The target, an antibiotic biosynthesis monooxygenase from Actinomycetes (possibly one domain of it): MIFIAVRFTVRSTERDNWLPAVEDFTVATRREPGNVFFDWSSSVENPDQFVLLEAFASAEAGAAHVQSEHFAAAMDRMADLVAETPEIINVEVPGEGWSRMAELQPRTS

The starting design, a 94-residue minibinder: SEVREFRRDLRRLERQYRRFERRFRRGEGDPLDPEFQREMRELRKSSYGLQFEASQPSQEVVRGNPELMREYYRLIRRIQELVREVQEARRRAQ

A model of the two together, with the target as the first chain:
Amino acid sequence: MIFIAVRFTVRSTERDNWLPAVEDFTVATRREPGNVFFDWSSSVENPDQFVLLEAFASAEAGAAHVQSEHFAAAMDRMADLVAETPEIINVEVPGEGWSRMAELQPRTS
Amino acid sequence: SEVREFRRDLRRLERQYRRFERRFRRGEGDPLDPEFQREMRELRKSSYGLQFEASQPSQEVVRGNPELMREYYRLIRRIQELVREVQEARRRAQ
Repeated sequence: MIFIAVRFTVRSTERDNWLPAVEDFTVATRREPGNVFFDWSSSVENPDQFVLLEAFASAEAGAAHVQSEHFAAAMDRMADLVAETPEIINVEVPGEGWSRMAELQPRTS
Repeated sequence: SEVREFRRDLRRLERQYRRFERRFRRGEGDPLDPEFQREMRELRKSSYGLQFEASQPSQEVVRGNPELMREYYRLIRRIQELVREVQEARRRAQ
């Protein structure tokens, strides 16, 4: 499995436009047969900062993702919104996605 | 080897870039023409594919080759610049 974390710093004036601007990209990516997950989060400590956690079943699936039409369109849209080049971690890991954390169980009502 | 294979892919991308650049510079490519736009999309697709390959953990030896990395970054920058120029020309033609 290919695991990717991307940290985006968005221009302060464009912060509220970020999630709407990436909605089509997110939907299209989640439809890729090789996408395992594709999850946006905002930073509590920095409201201009967004983190994308993504996984692809194989290197071939990751290559297909970056070569897609929706990826190219997203790069064009994001270029108008980011304050700087995003930072990325790209690693190959064993496993098939999220596992349950057995140490923590929710209390029942 | 990873270096030899990456160099081959880099040369392929460079040839694709030069063909598209020449068409644009000679005025043979109308920015509004669907065929010309398709060629730009194919160039961008190839560029993103090579950038993804370069980012892979298995390509550490490639990233450790400073001459190869200088050629790589130069080509990526030139492609980005050309795409911006084509997009600007398309905007003006609308």

The site was mostly a helical surface of the target, running from A59 to D76 and bordered by strand residues I2, I4 and N90. The binder laid helix 2 across it. In the middle, binder Y48 sat against target V66, F71, A72 and M75, and binder F52 against G62, A63 and V66. At one end, binder R41 and R44 formed salt bridges with target E69 and D76. At the other, binder S55 hydrogen-bonded to target N90. All structures and binding effects described here were computed, and none was measured.

Each trial was compared with the template, meaning the best design up to that point. Substitutions always refer to the binder.

## Trial 1: R44L+K45T

In the starting design, R44 rested on target A72 and paired with D76, while K45 lay against target Q67. The calculation strongly disfavored R44L+K45T. The variant could not be placed reliably on the target, perhaps because two positive charges had been removed beside an acidic patch.

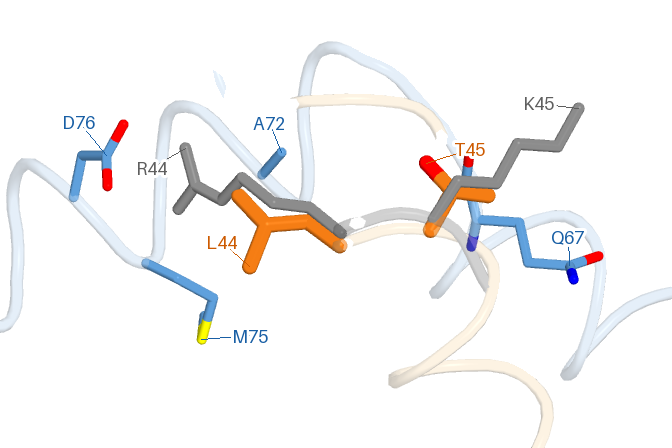
R44L+K45T laid onto the template's pose near target Q67, A72 and D76, with old side chains in gray, new ones in orange and target residues in blue. Throughout, dashed lines are the polar contacts of just the one model drawn; the text counts only contacts that most of the models share.

## Trial 2: R41L+F52W+Q56A

R41 paired with target E69, F52 covered target G62, A63 and V66, and Q56 grazed target I2, A59 and N90. The variant scored far above the start and became the template.

W52 kept the phenylalanine's contacts, reached target I2 and I4, and hydrogen-bonded to the backbone of A59. L41 leaned on target E69, whose salt bridge passed to binder K45, and A56 made no stable contact. The indole, with its larger surface and NH donor, was the likeliest source of the gain, although it was not tested alone.

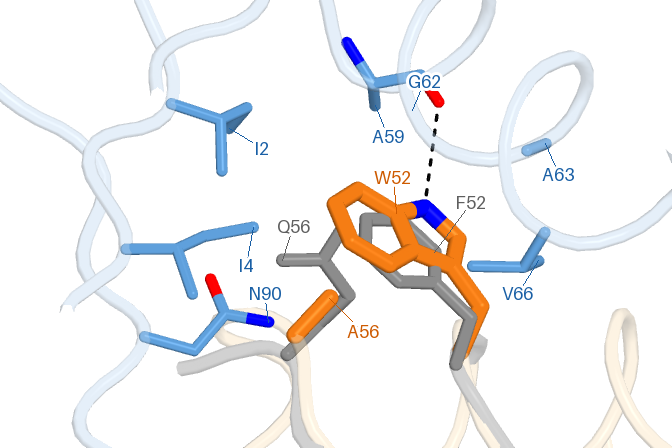
F52W+Q56A with target I2, I4, A59 and V66.

## Trial 3: Y48W+W52L

Y48 lay on target V66, F71, A72 and M75, and W52 spanned the target's strand and helix from I2 to V66. Y48W+W52L was predicted to impair binding severely, and no dependable pose emerged. Leucine cannot supply the indole's hydrogen bond, and tryptophan may have been too bulky at 48.

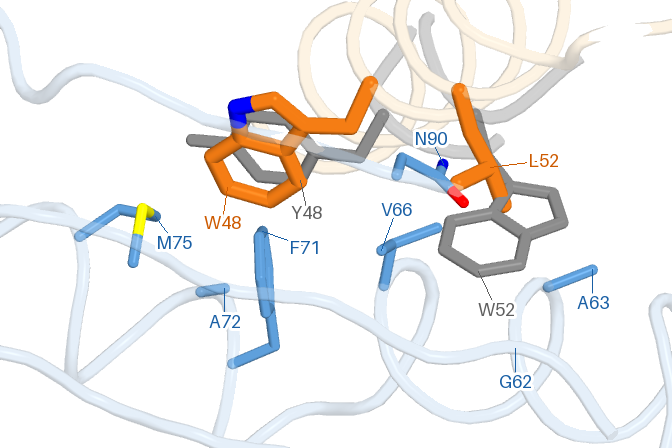
Y48W+W52L with target A63, V66, F71 and M75.

## Trial 4: S46N+Y48N+W52A

S46 only brushed target Q67, whereas Y48 and W52 covered the nonpolar surface around target V66. This combination scored far below the template. Its placement was uncertain, but trading both rings for small side chains probably removed most of the hydrophobic contact.

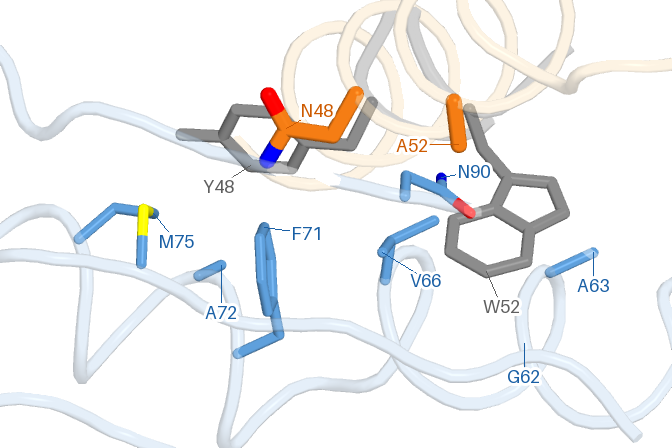
Y48N+W52A overlaid on the template's pose, with target A63, V66, F71 and M75.

## Trial 5: K45A+G49D+Q87H

K45 touched target Q67 and formed a salt bridge with E69. G49 skimmed target V66 and Q67, and Q87, on helix 4, had only marginal contact with target D76 in this template. The substitutions were heavily disfavored, leaving no credible pose. Plausibly the lost salt bridge mattered, as did forcing a carboxylate next to target V66, where glycine had needed no room.

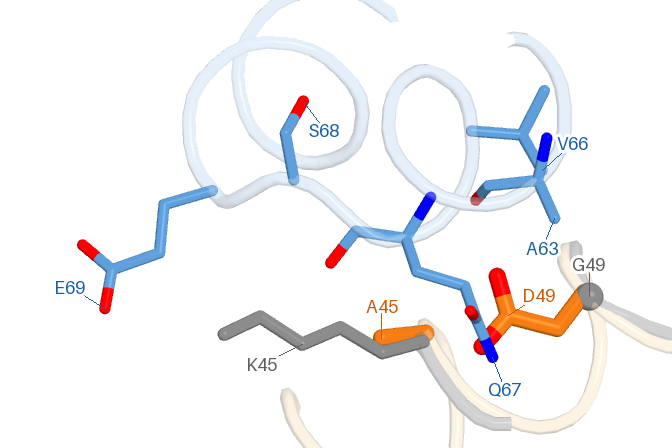
K45A+G49D overlaid on the template's pose, with target V66, Q67 and E69.

## Trial 6: Y48M+Q87H

Y48 contacted target V66, F71, A72 and M75, while Q87 just reached target D76. The prediction for Y48M+Q87H was much weaker binding, with no well-defined complex. A flexible methionine may be a poor stand-in for a flat ring, though the histidine could also have contributed.

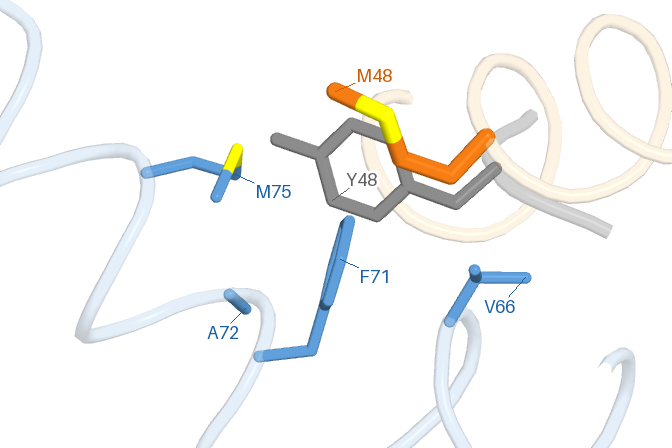
Y48M with target V66, F71, A72 and M75.

## Trial 7: L41Q+Y48F+S55N

L41 rested against target E69, Y48 occupied the patch around target F71, and S55 hydrogen-bonded to target N90. The variant scored far below the template.

Here the pose was interpretable. F48 kept the tyrosine's partners, but Q41 merely grazed target A72, and N55 touched N90 only lightly, without the hydrogen bond. Those flanking losses may explain the drop, although a role for the tyrosine hydroxyl could not be excluded.

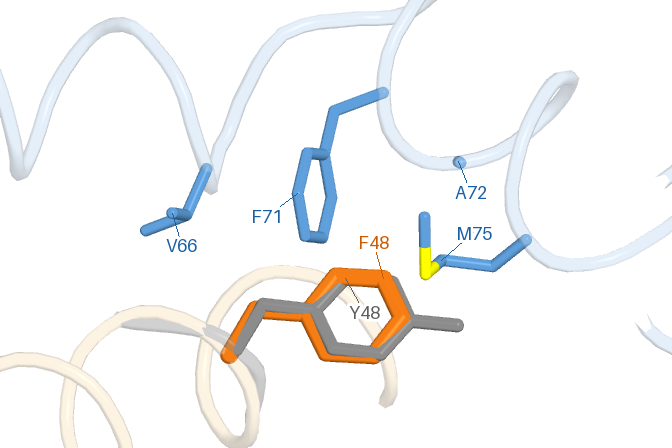
Y48F with target V66, F71, A72 and M75.

## Trial 8: W52E+A56D

W52 lay against target I2, I4, G62, A63 and V66, while A56 had no regular partner. The calculation disfavored W52E+A56D by a wide margin and gave no trustworthy pose. Carboxylates are costly to strip of water, and this largely nonpolar surface presumably offered little in return.

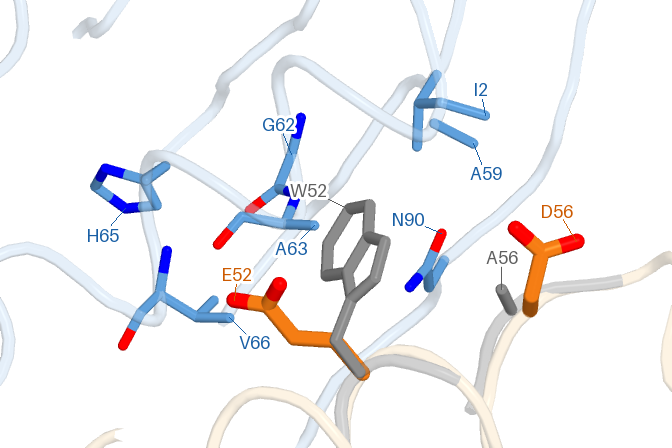
W52E+A56D overlaid on the template's pose, with target I2, A59, A63 and V66.

## Trial 9: L41N+G49L+W52I

L41 contacted target E69, G49 sat at the edge of target V66 and Q67, and W52 bonded to the backbone of target A59 while covering the adjoining nonpolar surface. Together the substitutions were predicted to impair binding greatly. The new contacts could not be assigned, but isoleucine lacks the indole's reach and donor, and leucine at 49 may have held the helix off the target.

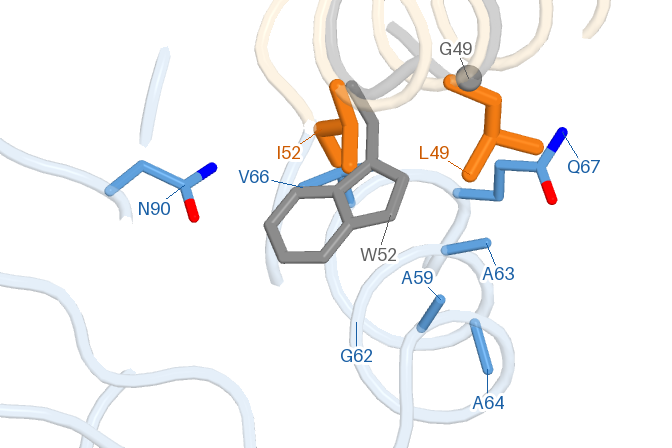
G49L+W52I overlaid on the template's pose, with target A59, A63, V66 and Q67.

## Trial 10: R44G+Y48K+W52L+Q87R

R44 paired with target D76 and hydrogen-bonded to the backbone of A72. Y48 and W52 flanked target V66, and Q87 lightly touched D76. This variant fell far below the template and had no reliable pose. With both rings and the R44 salt bridge removed at once, it said little about arginine at 87.

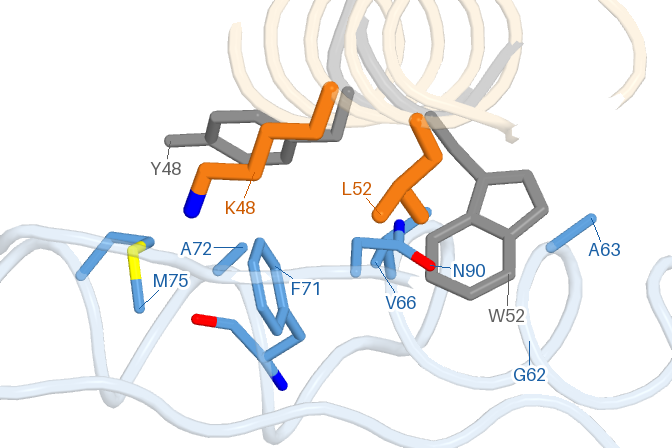
Y48K+W52L overlaid on the template's pose, with target A63, V66, F71 and M75.

## Trial 11: R44M+K45Y+S46F+Q87A

R44 and K45 held the salt bridges to target D76 and E69, while S46 and Q87 made glancing contact with target Q67 and D76, respectively. The set was strongly disfavored. The binder could not be positioned with confidence even with Y48 and W52 intact, suggesting that neutral bulk was no substitute for charge at the acidic end.

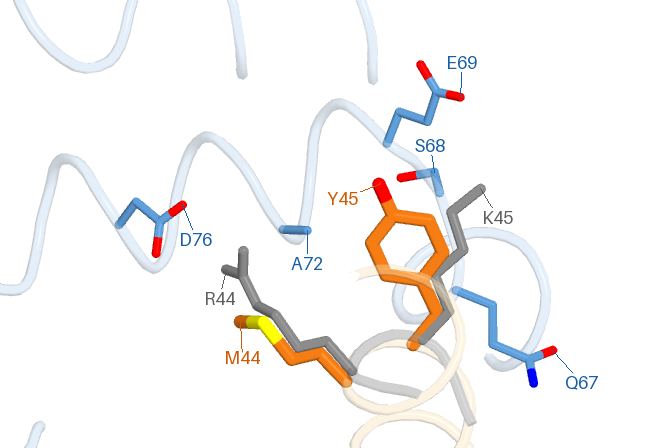
R44M+K45Y overlaid on the template's pose, with target Q67, E69, A72 and D76.

## Trial 12: K45H+Y48I+S55A

K45 paired with target E69, Y48 lay on the patch around target F71, and S55 bonded to target N90. Predicted binding was sharply impaired, and the pose was unresolved. A mostly neutral histidine, a branched isoleucine and an alanine with no hydroxyl probably weakened the interface along its whole length.

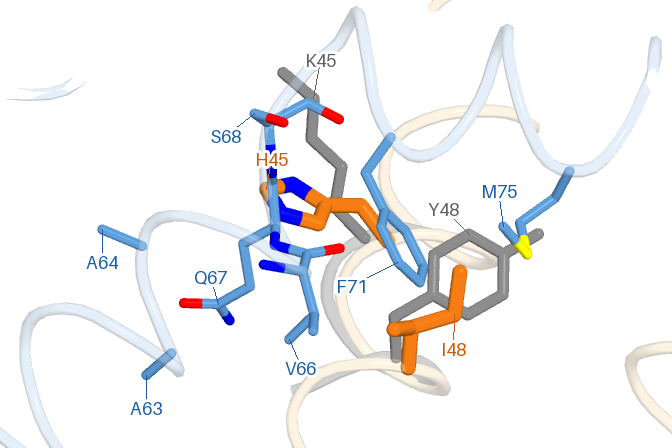
K45H+Y48I overlaid on the template's pose, with target V66, Q67, F71 and M75.

## Trial 13: R44N+G49Q

R44 engaged target D76 and the backbone of A72, and G49 lay just within reach of target V66 and Q67. R44N+G49Q scored far below the template, without a convincing pose. Asparagine is short and cannot form a salt bridge, and glutamine may have crowded the close approach at 49.

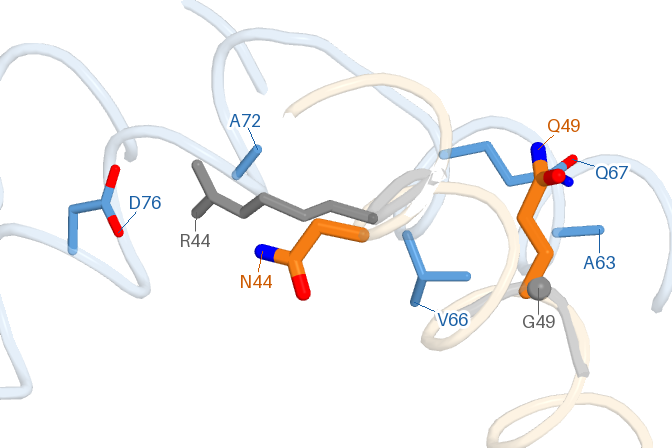
R44N+G49Q overlaid on the template's pose, with target V66, Q67, A72 and D76.

## Trial 14: R23E+Y73R

R23, on helix 1, and Y73, on helix 4, had no persistent contact with the target. The calculation favored R23E+Y73R, and the variant became the template. Neither E23 nor R73 engaged the target steadily, so their contacts did not explain the gain. An effect on the binder's own fold or charge distribution was possible.

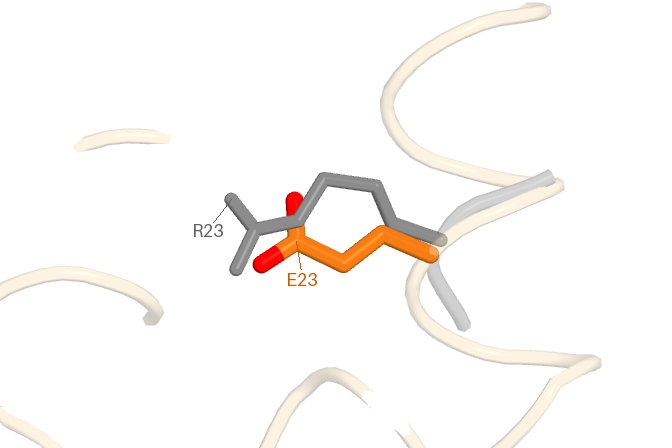
R23E, with no target residue near enough to be drawn.

## Trial 15: K45R+W52F

K45 lay along target Q67 and paired with E69, and W52 reached target I2, I4 and the backbone of A59. K45R+W52F was predicted to impair binding badly, and the complex was poorly defined. Since arginine kept the charge, the return to phenylalanine was the more likely cause, in line with trial 2, but the two effects were not separated.

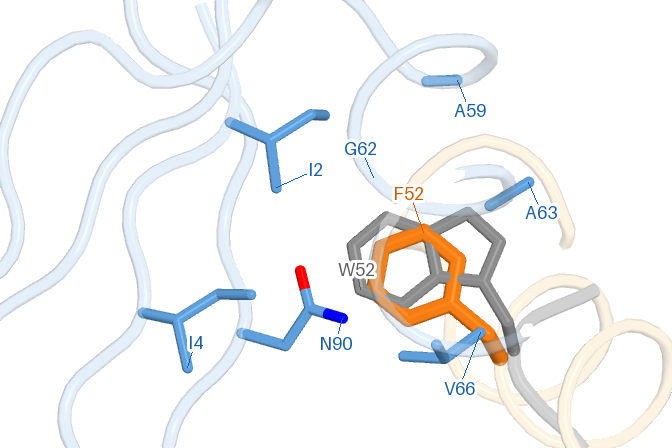
W52F with target I2, I4, A59 and V66.

## Trial 16: R44K+K45G

R44 bound target D76 and the A72 backbone, while K45 contacted target Q67 and E69. The pair scored far below the template.

K44 preserved the salt bridge to D76 but not the backbone hydrogen bond, and G45 only grazed Q67. Binder L41 also lost contact with target E69, and binder Q87 lost the hydrogen bond it made to D76 in this template. A charge at 44 was apparently not enough to secure this end, and glycine may also have loosened the helix.

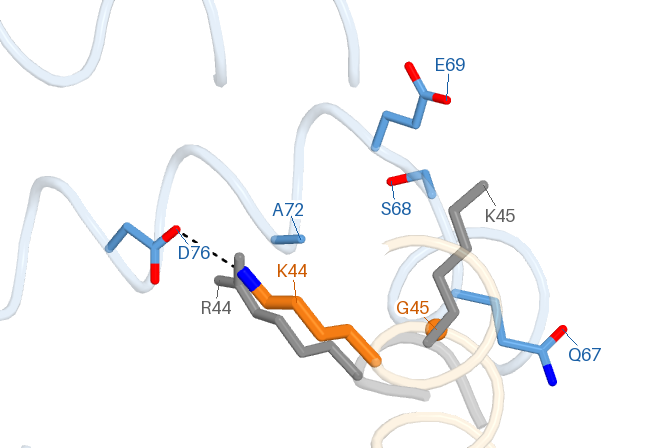
R44K+K45G with target Q67, E69, A72 and D76.

## Trial 17: R44D+K45V+Q87D

R44 and Q87 both engaged target D76, and K45 paired with target E69. The calculation strongly disfavored these substitutions and found no dependable placement. Repulsion was a likely reason, since acidic side chains now stood in the positions that had faced D76, and E69 had lost its counter-charge.

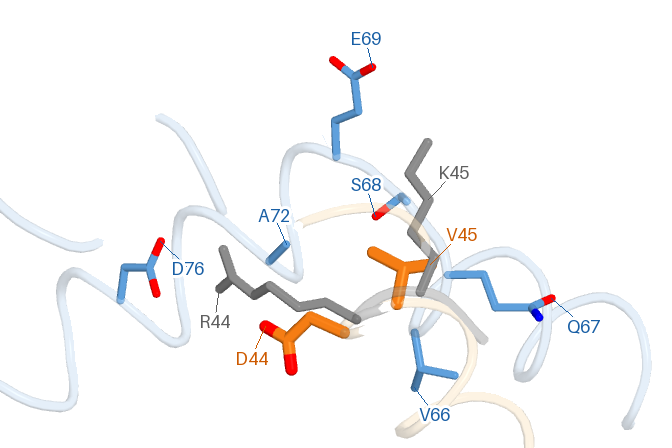
R44D+K45V overlaid on the template's pose, with target Q67, E69, A72 and D76.

## Trial 18: M40A+A56L+P57R+Q87K

M40 and A56 had no lasting target contact. P57, in the loop after helix 2, rested on target V91 and E92, and Q87 hydrogen-bonded to target D76. The combination was predicted to improve binding and became the template.

L56 settled against target I2 and A59, and K87 formed a salt bridge with D76. Neither A40 nor R57 held a target contact, and binder L41 no longer leaned on target E69. The added nonpolar contact and charge pair probably outweighed the losses, though no single substitution could be credited.

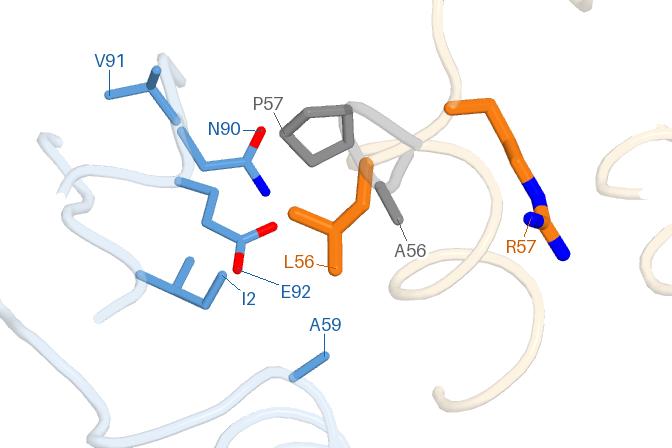
A56L+P57R with target I2, A59, N90, V91 and E92.

## The final design and what the target wants

The best design came from trial 18: SEVREFRRDLRRLERQYRRFEREFRRGEGDPLDPEFQREALELRKSSYGLQWEASLRSQEVVRGNPELMREYRRLIRRIQELVREVKEARRRAQ

It carried R41L+F52W from trial 2, R23E+Y73R from trial 14 and M40A+A56L+P57R+Q87K from trial 18, with position 56 passing from glutamine through alanine to leucine. It scored far above the start, and its interface was predicted with confidence.

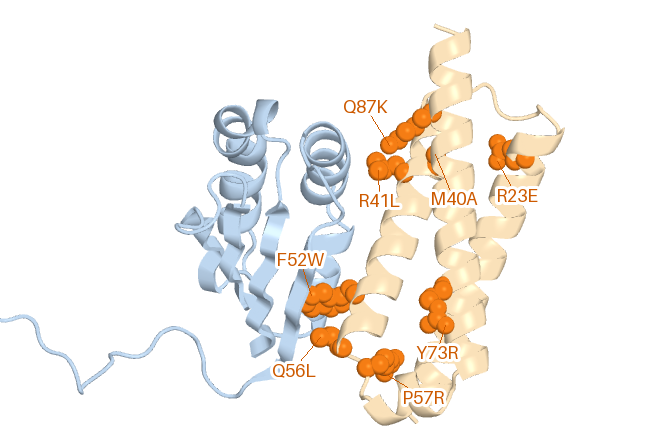
The whole final complex, with the target in pale blue, the binder in pale orange and side chains that differ from the start as orange spheres.

The predictions favored a helix presenting two aromatic rings around target V66. Binder Y48 covered target F71, A72 and M75, while binder W52 reached target I2 and I4 and donated a hydrogen bond to the A59 backbone. At the acidic end they favored long, positive side chains, with binder R44 and K87 facing target D76 and binder K45 facing E69. At the strand end, the best design used a small hydroxyl, S55, for target N90 and an aliphatic side chain, L56, for target I2 and A59.

Every variant that replaced Y48, W52, R44, K45 or S55 was disfavored, even when the replacement was chemically similar, as was every variant that put a side chain on G49. Because substitutions always came in groups, these are patterns and not isolated effects. They argue against shrinking or charging the aromatic center, crowding position 49, and removing or reversing the positive charges opposite target E69 and D76.